The starting design is a nanobody modelled against a HicB family antitoxin from a bacterial type II toxin-antitoxin system.

Target sequence: MGDQERYDISEVSLKPSLLTVIIFPDSGRYVAKCPELDLATEMDTPHEAVEAIVQMLKEYAEDYHSREEMFARSPNRAHHKPYIDVLLECKTDWDIQELLEIKYGHLHLQPVSTGVA

Starting nanobody: QVKLEESGGGSVQAGGSLRLSCAASGHTDNIKSMGWFRQVPGKEREGVARIERTLSIAWYADSVRDRFTISQDNAKNTVYLQMNSLKLEDTAIYYCTLLQRIPGYPNVARKVWGQGTQVTVSS

This is the structural model for those sequences.
Amino acid sequence: MGDQERYDISEVSLKPSLLTVIIFPDSGRYVAKCPELDLATEMDTPHEAVEAIVQMLKEYAEDYHSREEMFARSPNRAHHKPYIDVLLECKTDWDIQELLEIKYGHLHLQPVSTGVA
Amino acid sequence: QVKLEESGGGSVQAGGSLRLSCAASGHTDNIKSMGWFRQVPGKEREGVARIERTLSIAWYADSVRDRFTISQDNAKNTVYLQMNSLKLEDTAIYYCTLLQRIPGYPNVARKVWGQGTQVTVSS
Repeated sequence: MGDQERYDISEVSLKPSLLTVIIFPDSGRYVAKCPELDLATEMDTPHEAVEAIVQMLKEYAEDYHSREEMFARSPNRAHHKPYIDVLLECKTDWDIQELLEIKYGHLHLQPVSTGVA
Repeated sequence: QVKLEESGGGSVQAGGSLRLSCAASGHTDNIKSMGWFRQVPGKEREGVARIERTLSIAWYADSVRDRFTISQDNAKNTVYLQMNSLKLEDTAIYYCTLLQRIPGYPNVARKVWGQGTQVTVSS
């Protein structure tokens, strides 16, 4: 009994899940949007759109880091820094993908009801 | 708690195929994604394939792209890894993994690991 519980606990960890990728269809293509960083792209398939936004996240984080003083002074971009710091700790595309919560676009139009409006 | 049970491992000749399965049981609400890592003794675990729950979008390690296919059956809380054109270098322990949302804590997920299943590729 105790060994089972300890083993289950030791094989569980917490991972950051800080970024959202919303996928929605648009005129025969698919848009991927990351609202936390105000990034968007459009591709022929949902898979391609997600792959593209992962590459945009990498590129944006690297750019932000290389020109941090400029971005940190921007009223529209300064608040991105905590997300950039997490992205820069990622060593592989796999690490970035684990940060993502994938949602379908209409989720913003149908909030989950728990008795709170 | 959620539990993961892998199956389908075994020995196969190079060029052959295997299909791994991983069933999630217990508290299976709020699954974000499921996937597979593998580990060769003396090396770190590496990601192999992952599929997210909402749209079934899949990711693959470059070393397995075009040879492995991940899929899911959400009604059974099960993921599959179809491994084709197996190479000696695919020999490893394959671990099922799961990311699960924690109600009230939207910025973190719980990562759960299975016990692993051995895949051995021989010439």

The nanobody's CDR3 runs along a target strand, pairing backbone to backbone with Ser13, Lys15 and the adjoining Ser17. Its CDR2 covers a patch that includes the target's Val50, Gln97 and Ile102. Numbering is sequential along each chain, with no antibody scheme applied.

All structures and outcomes here are computed, so experiments could tell a different story. Each step makes substitutions in the template, the best binder so far, and is compared with it.

## Step 1: CDR2 and CDR3

Problem: Binder Ala58 makes a backbone hydrogen bond to target His47, Val108 only grazes the target around Pro16, and Ala109 pairs with target Lys15. What does A58H+V108I+A109S do?

Solution: Predicted affinity increases, and this becomes the template. His58 adds packing and another hydrogen bond with His47, Ile108 reaches target Leu14, and Ser109 keeps the pairing. The added contact probably helps, though no substitution can be credited alone.

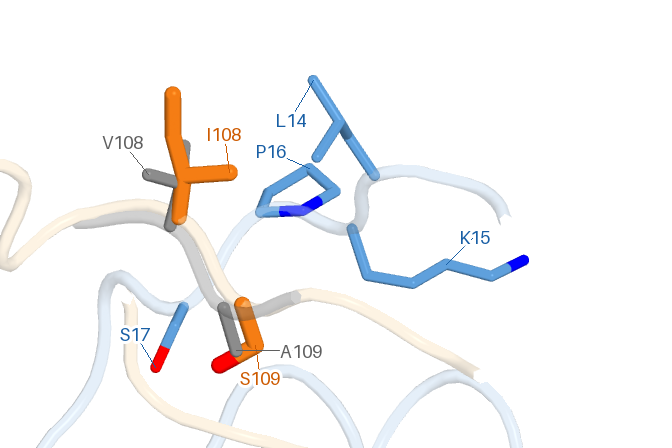
A109S and V108I beside target Leu14 to Ser17, with old side chains gray, new ones orange and target residues blue. The close-ups each come from a single predicted structure, whose polar contacts are dashed; some don't hold up in repeat predictions, and the text doesn't count them.

## Step 2: Position 57

Problem: Binder Ile57 rests on target Pro46 and Val50. How does I57E fare?

Solution: It is predicted to be very harmful. Glu57 hydrogen-bonds to target His47 but leaves Pro46. A charge is probably costly on this nonpolar patch.

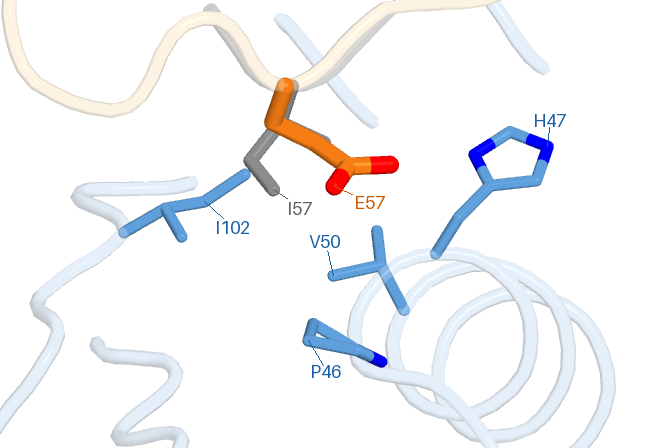
I57E with target Pro46, His47, Val50 and Ile102.

## Step 3: Two leucines and an asparagine

Problem: Binder Leu55 lies against target Lys103 and Tyr104, Leu99 against Glu98, and Asn107 against Leu18 while pairing with Ser17. What follows from L55V+L99R+N107G?

Solution: Predicted affinity decreases sharply. Val55 gains contacts and Arg99 forms a salt bridge with Glu98, but Gly107 loses Leu18. Glycine may also loosen the loop, though the cause is not isolated.

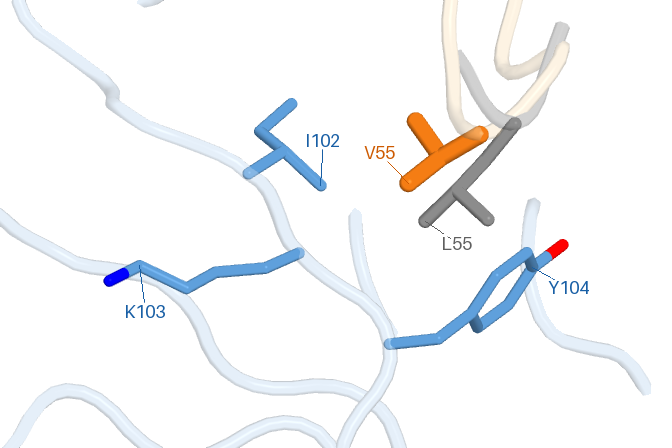
L55V with target Ile102, Lys103 and Tyr104.

## Step 4: Along CDR2

Problem: Binder Ser56 and His58 hydrogen-bond to target His47, while Trp59 covers target Val50, Trp94, Gln97 and Ile102. What about S56R+H58Y+W59R?

Solution: The set is predicted to be helpful and becomes the template. Arg56 hardly reaches the target, Tyr58 keeps a ring against His47, and Arg59 meets Glu51 and Trp94 and hydrogen-bonds to Gln97. A positive side chain may suit the acidic Glu51.

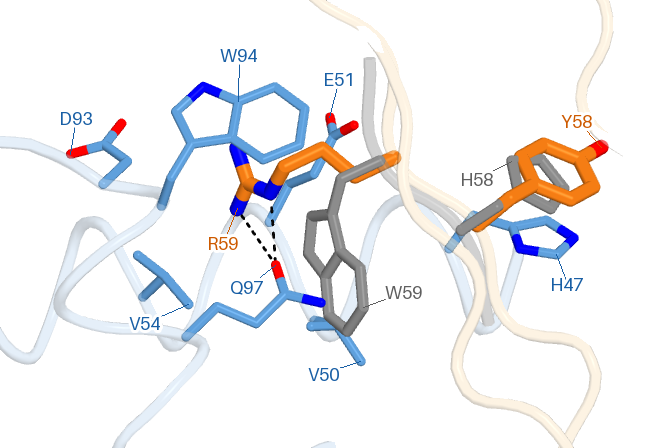
W59R and H58Y with target His47, Glu51, Trp94, Gln97 and their neighbors.

## Step 5: Position 110

Problem: Binder Arg110 leans on target Val12. What is the effect of R110Y?

Solution: Predicted affinity is about unchanged, so the template stays. Tyr110 touches Leu14 as well as Val12, but the extra contact appears to add little.

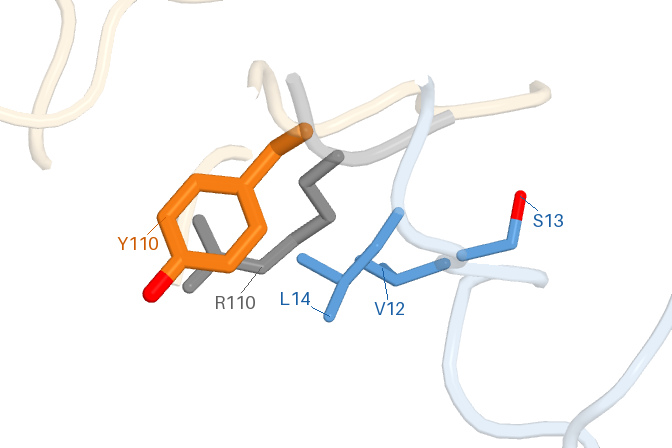
R110Y with target Val12, Ser13 and Leu14.

## Step 6: Around target Glu98

Problem: Binder Arg50 and Lys111 form salt bridges with target Glu98, and Leu99 sits against it and Lys15. Arg50 also touches target Trp94 and Gln97. What does R50Y+L99M+K111G do?

Solution: Predicted affinity falls steeply, and no reliable binding arrangement emerges. Removing both positive partners of Glu98 is a plausible cause.

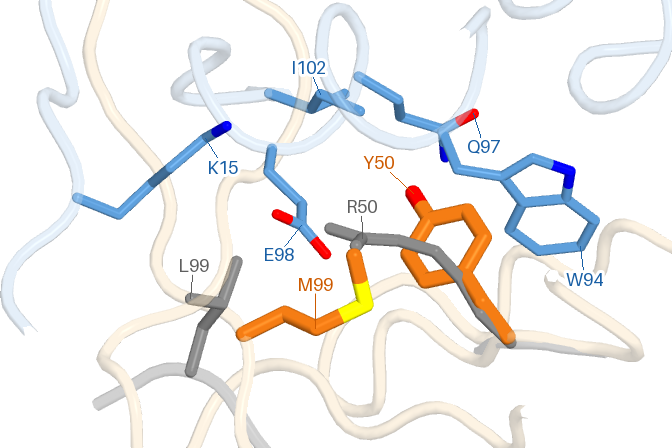
R50Y and L99M laid onto the earlier design's pose, with target Lys15, Trp94, Gln97, Glu98 and Ile102.

## Step 7: Positions 55, 59 and 111

Problem: Binder Leu55 touches target Ile102 and Tyr104, Arg59 meets Glu51, Trp94 and Gln97, and Lys111 bridges to Glu98. How does L55T+R59W+K111E fare?

Solution: It is predicted to be harmful. Thr55 and Trp59 make broad contact, and Glu111 bridges to target Lys15 but sits near the like-charged Glu98. Binder Trp113 also loses target Glu11. Repulsion may contribute, alongside the other changes.

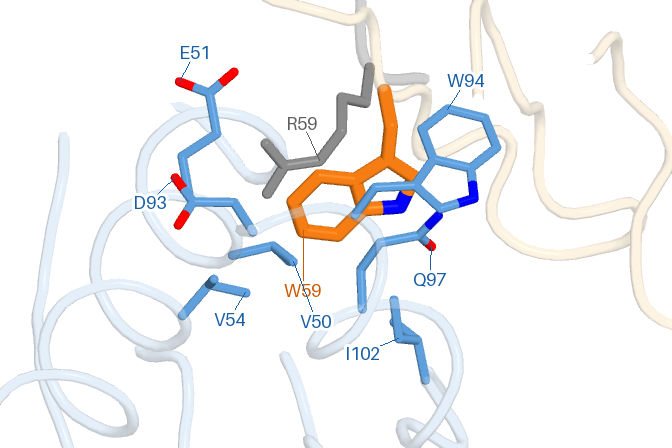
R59W with target Val50, Glu51, Val54, Gln97 and their neighbors.

## Step 8: Positions 50, 56 and 57

Problem: Binder Arg50 touches target Trp94 and Gln97 and bridges to Glu98, Arg56 grazes His47, and Ile57 covers Pro46 and Val50. What follows from R50N+R56H+I57V?

Solution: The combination is predicted to be harmless, though it does not replace the template. Asn50 retains only Trp94, His56 has no lasting contact, and Val57 still covers the nonpolar patch. The Arg50 salt bridge seems dispensable here, perhaps offset by binder Thr54 engaging target Ile102 and Lys103.

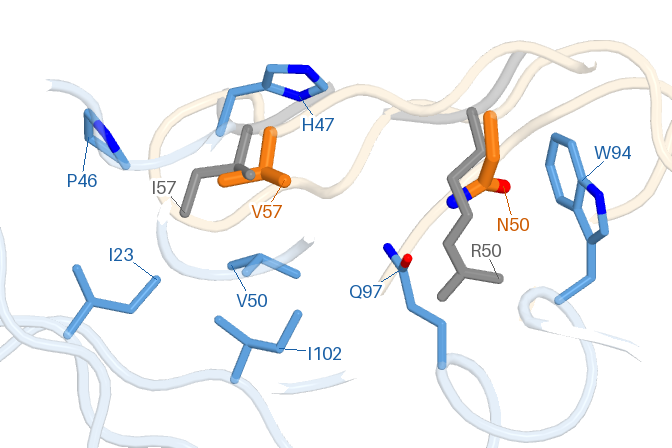
I57V and R50N with target Pro46, Val50, Trp94, Gln97 and their neighbors.

## Step 9: Position 59

Problem: Binder Arg59 touches target Glu51 and Trp94 and hydrogen-bonds to Gln97. What does R59W do alone?

Solution: A large decrease in affinity is predicted. Trp59 lies on Val50, Glu51 and Gln97 without that hydrogen bond, and binder Arg50 and Glu52 lose polar links to the target. In this template, the ring probably disturbs a shared polar network.

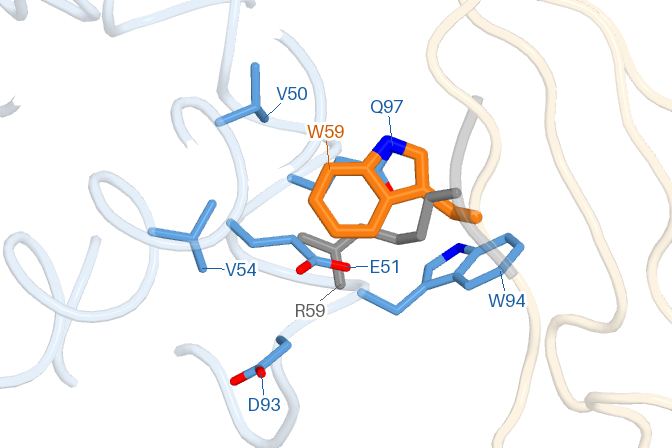
R59W with target Val50, Glu51, Trp94, Gln97 and their neighbors.

## Step 10: Position 99

Problem: Binder Leu99 nestles against target Lys15 and Glu98. What about L99N?

Solution: It is predicted to be strongly harmful. Asn99 leaves Glu98 and just brushes Lys15. Leucine's shape probably fits the carbon stems of these charged residues better.

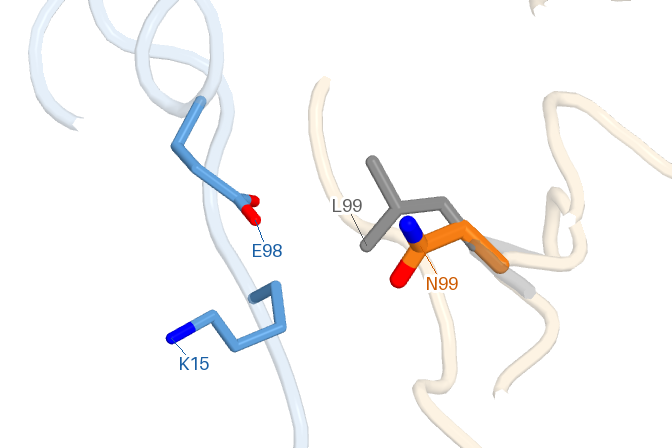
L99N with target Lys15 and Glu98.

## Step 11: Position 111

Problem: Binder Lys111 pairs with the backbone of target Ser13, and both packs against and bridges to Glu98. How does K111R fare?

Solution: Predicted affinity decreases. Arg111 keeps the pairing and salt bridge, but loses the packing and approaches the positive target Lys15. Its bulkier tip may fit less well.

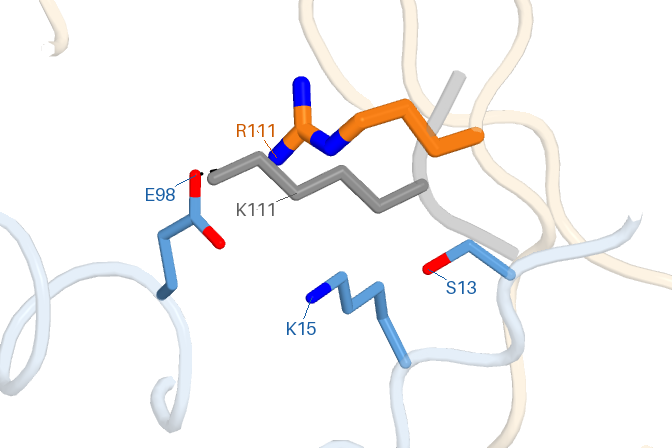
K111R with target Ser13, Lys15 and Glu98.

## Step 12: Position 58

Problem: Binder Tyr58 rests on target His47 and bonds to it through the backbone. What is the effect of Y58K?

Solution: The substitution is predicted to be harmful. Lys58 keeps the backbone bond but not the packing, suggesting that His47 favors a ring beside it.

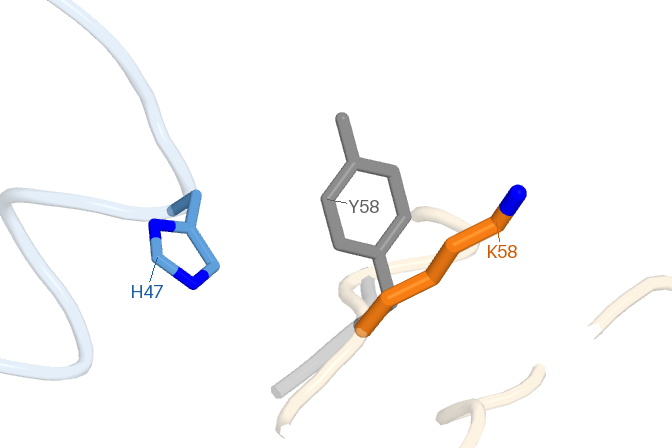
Y58K with target His47.

## Step 13: Charges in CDR2

Problem: Binder Glu52 and Arg59 hydrogen-bond to target Gln97 and touch Ile102 and Glu51 respectively, while Arg56 grazes His47. What does E52D+R56S+R59K do?

Solution: Predicted affinity holds steady, and the template stays. Both bonds to Gln97 go, Lys59 settles on target Asp93 and Trp94, and Ser56 remains peripheral. Keeping the charges at 52 and 59 may matter more than those bonds.

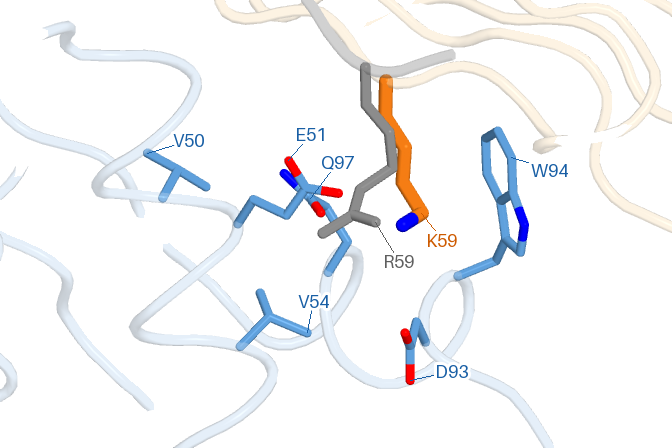
R59K with target Glu51, Asp93, Trp94, Gln97 and their neighbors.

## Step 14: Position 52

Problem: Binder Glu52 hydrogen-bonds to target Gln97 and touches Ile102. What follows from E52W?

Solution: Predicted affinity increases, making this the template. Trp52 spreads across target Val50, Gln97 and Ile102, while binder Arg50 supplies a hydrogen bond to Gln97. A broad ring probably suits this largely nonpolar surface better than a charge.

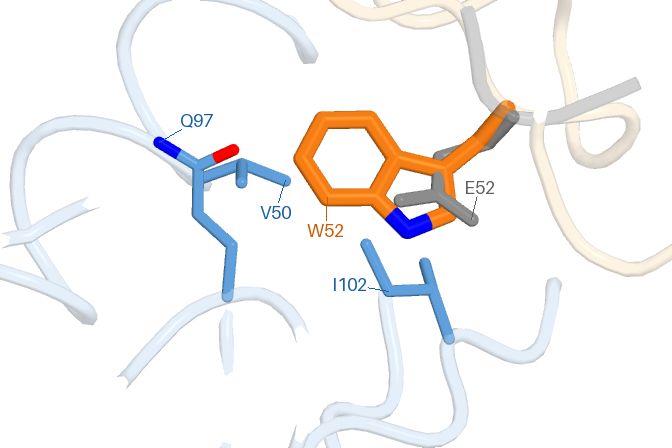
E52W with target Val50, Gln97 and Ile102.

## Step 15: Position 112

Problem: Binder Val112 sits against target Val12. How does V112I fare?

Solution: It is predicted to be harmless but no better, so valine stays. Ile112 makes the same contact, and its extra carbon apparently finds nothing new.

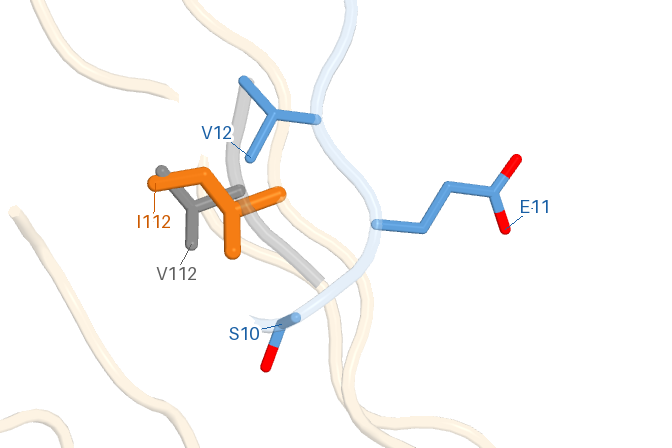
V112I with target Ser10, Glu11 and Val12.

## Step 16: Along CDR3

Problem: Binder Asn107 contacts target Ser17 and Leu18, Ile108 touches Leu14, and Val112 touches Val12. What about N107G+I108Y+V112G?

Solution: Predicted affinity decreases greatly, and the binder's placement becomes uncertain. Two glycines could loosen the paired strand, or tyrosine could crowd Leu14.

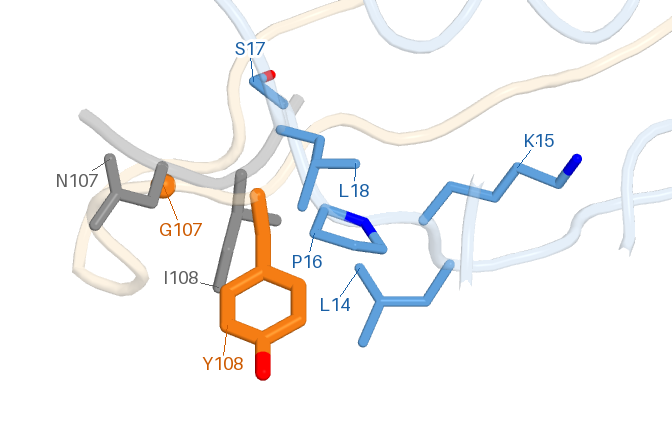
N107G and I108Y with target Leu14 to Leu18.

## Step 17: Positions 58, 101 and 107

Problem: Binder Tyr58 lies on target His47, Arg101 bridges to target Glu101, and Asn107 contacts Ser17 and Leu18. What does Y58I+R101W+N107V do?

Solution: It is predicted to be very harmful, again with no dependable placement. The ring beside His47, a salt bridge and the asparagine all go together, so their shares are unknown.

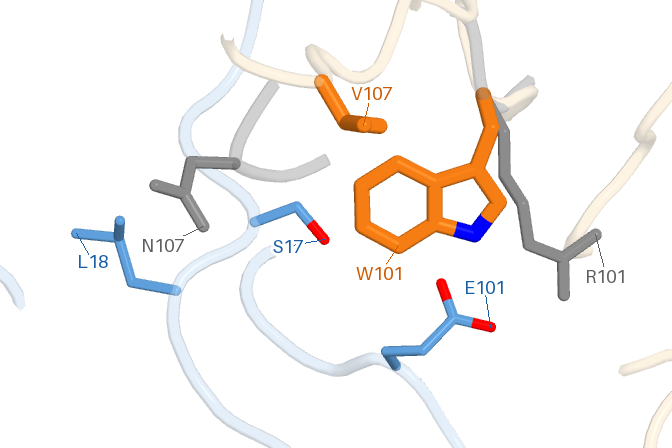
N107V and R101W laid onto the earlier design's pose, with target Ser17, Leu18 and Glu101.

## Step 18: Three positive charges

Problem: Binder Arg59 touches target Glu51 and Gln97, Arg110 touches Val12, and Lys111 bridges to Glu98 near Lys15. What follows from R59W+R110Q+K111Q?

Solution: Predicted affinity stays roughly level, and the template is kept. Trp59 adds target Trp94, Gln110 retains Val12, and Gln111 hydrogen-bonds to Glu98 without repelling Lys15. That relief, or the presence of binder Trp52, may explain the contrast with step 9.

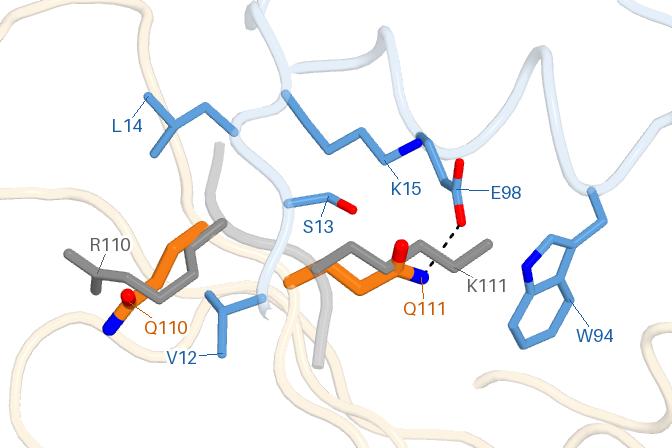
K111Q and R110Q with target Val12, Lys15, Glu98 and their neighbors.

## Step 19: CDR1 and CDR2

Problem: Binder Lys32 bonds to target Ser17, Leu100 and Glu101, Tyr58 rests on His47, and Arg59 on Glu51 and Gln97. How does K32N+Y58R+R59K fare?

Solution: Predicted affinity drops markedly. Asn32 loses Ser17 and the Glu101 salt bridge, Arg58 loses the His47 packing, and Lys59 trades Glu51 for Trp94. Step 12 suggests that the missing ring contributes.

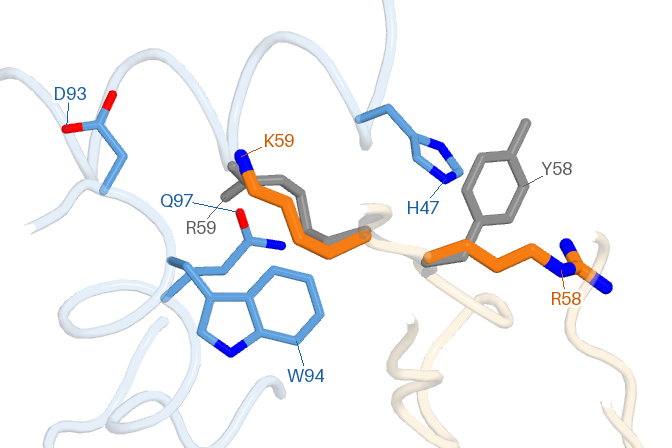
R59K and Y58R, with the old binder laid onto the new pose, beside target His47, Asp93, Trp94 and Gln97.

## What the target asks of a binder

The best design comes from step 14 and carries E52W+S56R+A58Y+W59R+V108I+A109S. Its modelled interface is confident, and its predicted affinity is far above that of the start.

Final nanobody: QVKLEESGGGSVQAGGSLRLSCAASGHTDNIKSMGWFRQVPGKEREGVARIWRTLRIYRYADSVRDRFTISQDNAKNTVYLQMNSLKLEDTAIYYCTLLQRIPGYPNISRKVWGQGTQVTVSS

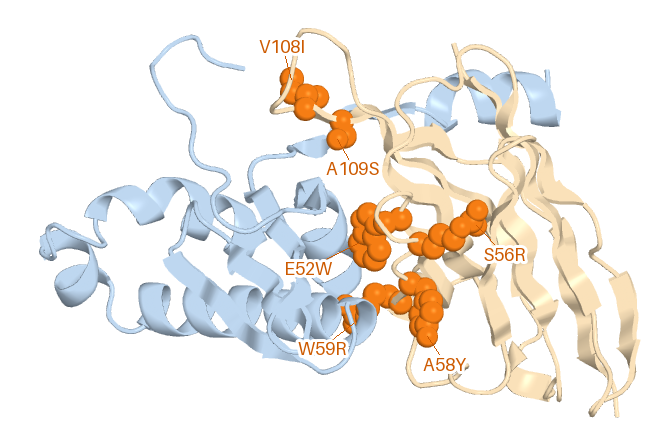
The final complex, with the target pale blue, the binder pale orange and side chains that differ from the start as orange spheres.

In CDR2, the predictions favor tryptophan at 52 over target Val50, Gln97 and Ile102, a branched nonpolar residue at 57 on Pro46 and Val50, and a ring at 58 against His47. Arginine is the safest choice at 59, although alternatives pass in some combinations.

In CDR3, they favor intact backbone pairing along the target strand, leucine at 99 and lysine at 111 beside target Glu98. Binder Lys32 and Arg101, which bridge to target Glu101, and Asn107 look worth keeping, though each is changed only in combination. Binder positions 56, 110 and 112 tolerate some variation.

The predictions argue against a negative charge at 57, asparagine at 99, arginine at 111 and losing the ring at 58. They also discourage combinations that put glycine in the paired stretch of CDR3 or strip both positive partners from target Glu98.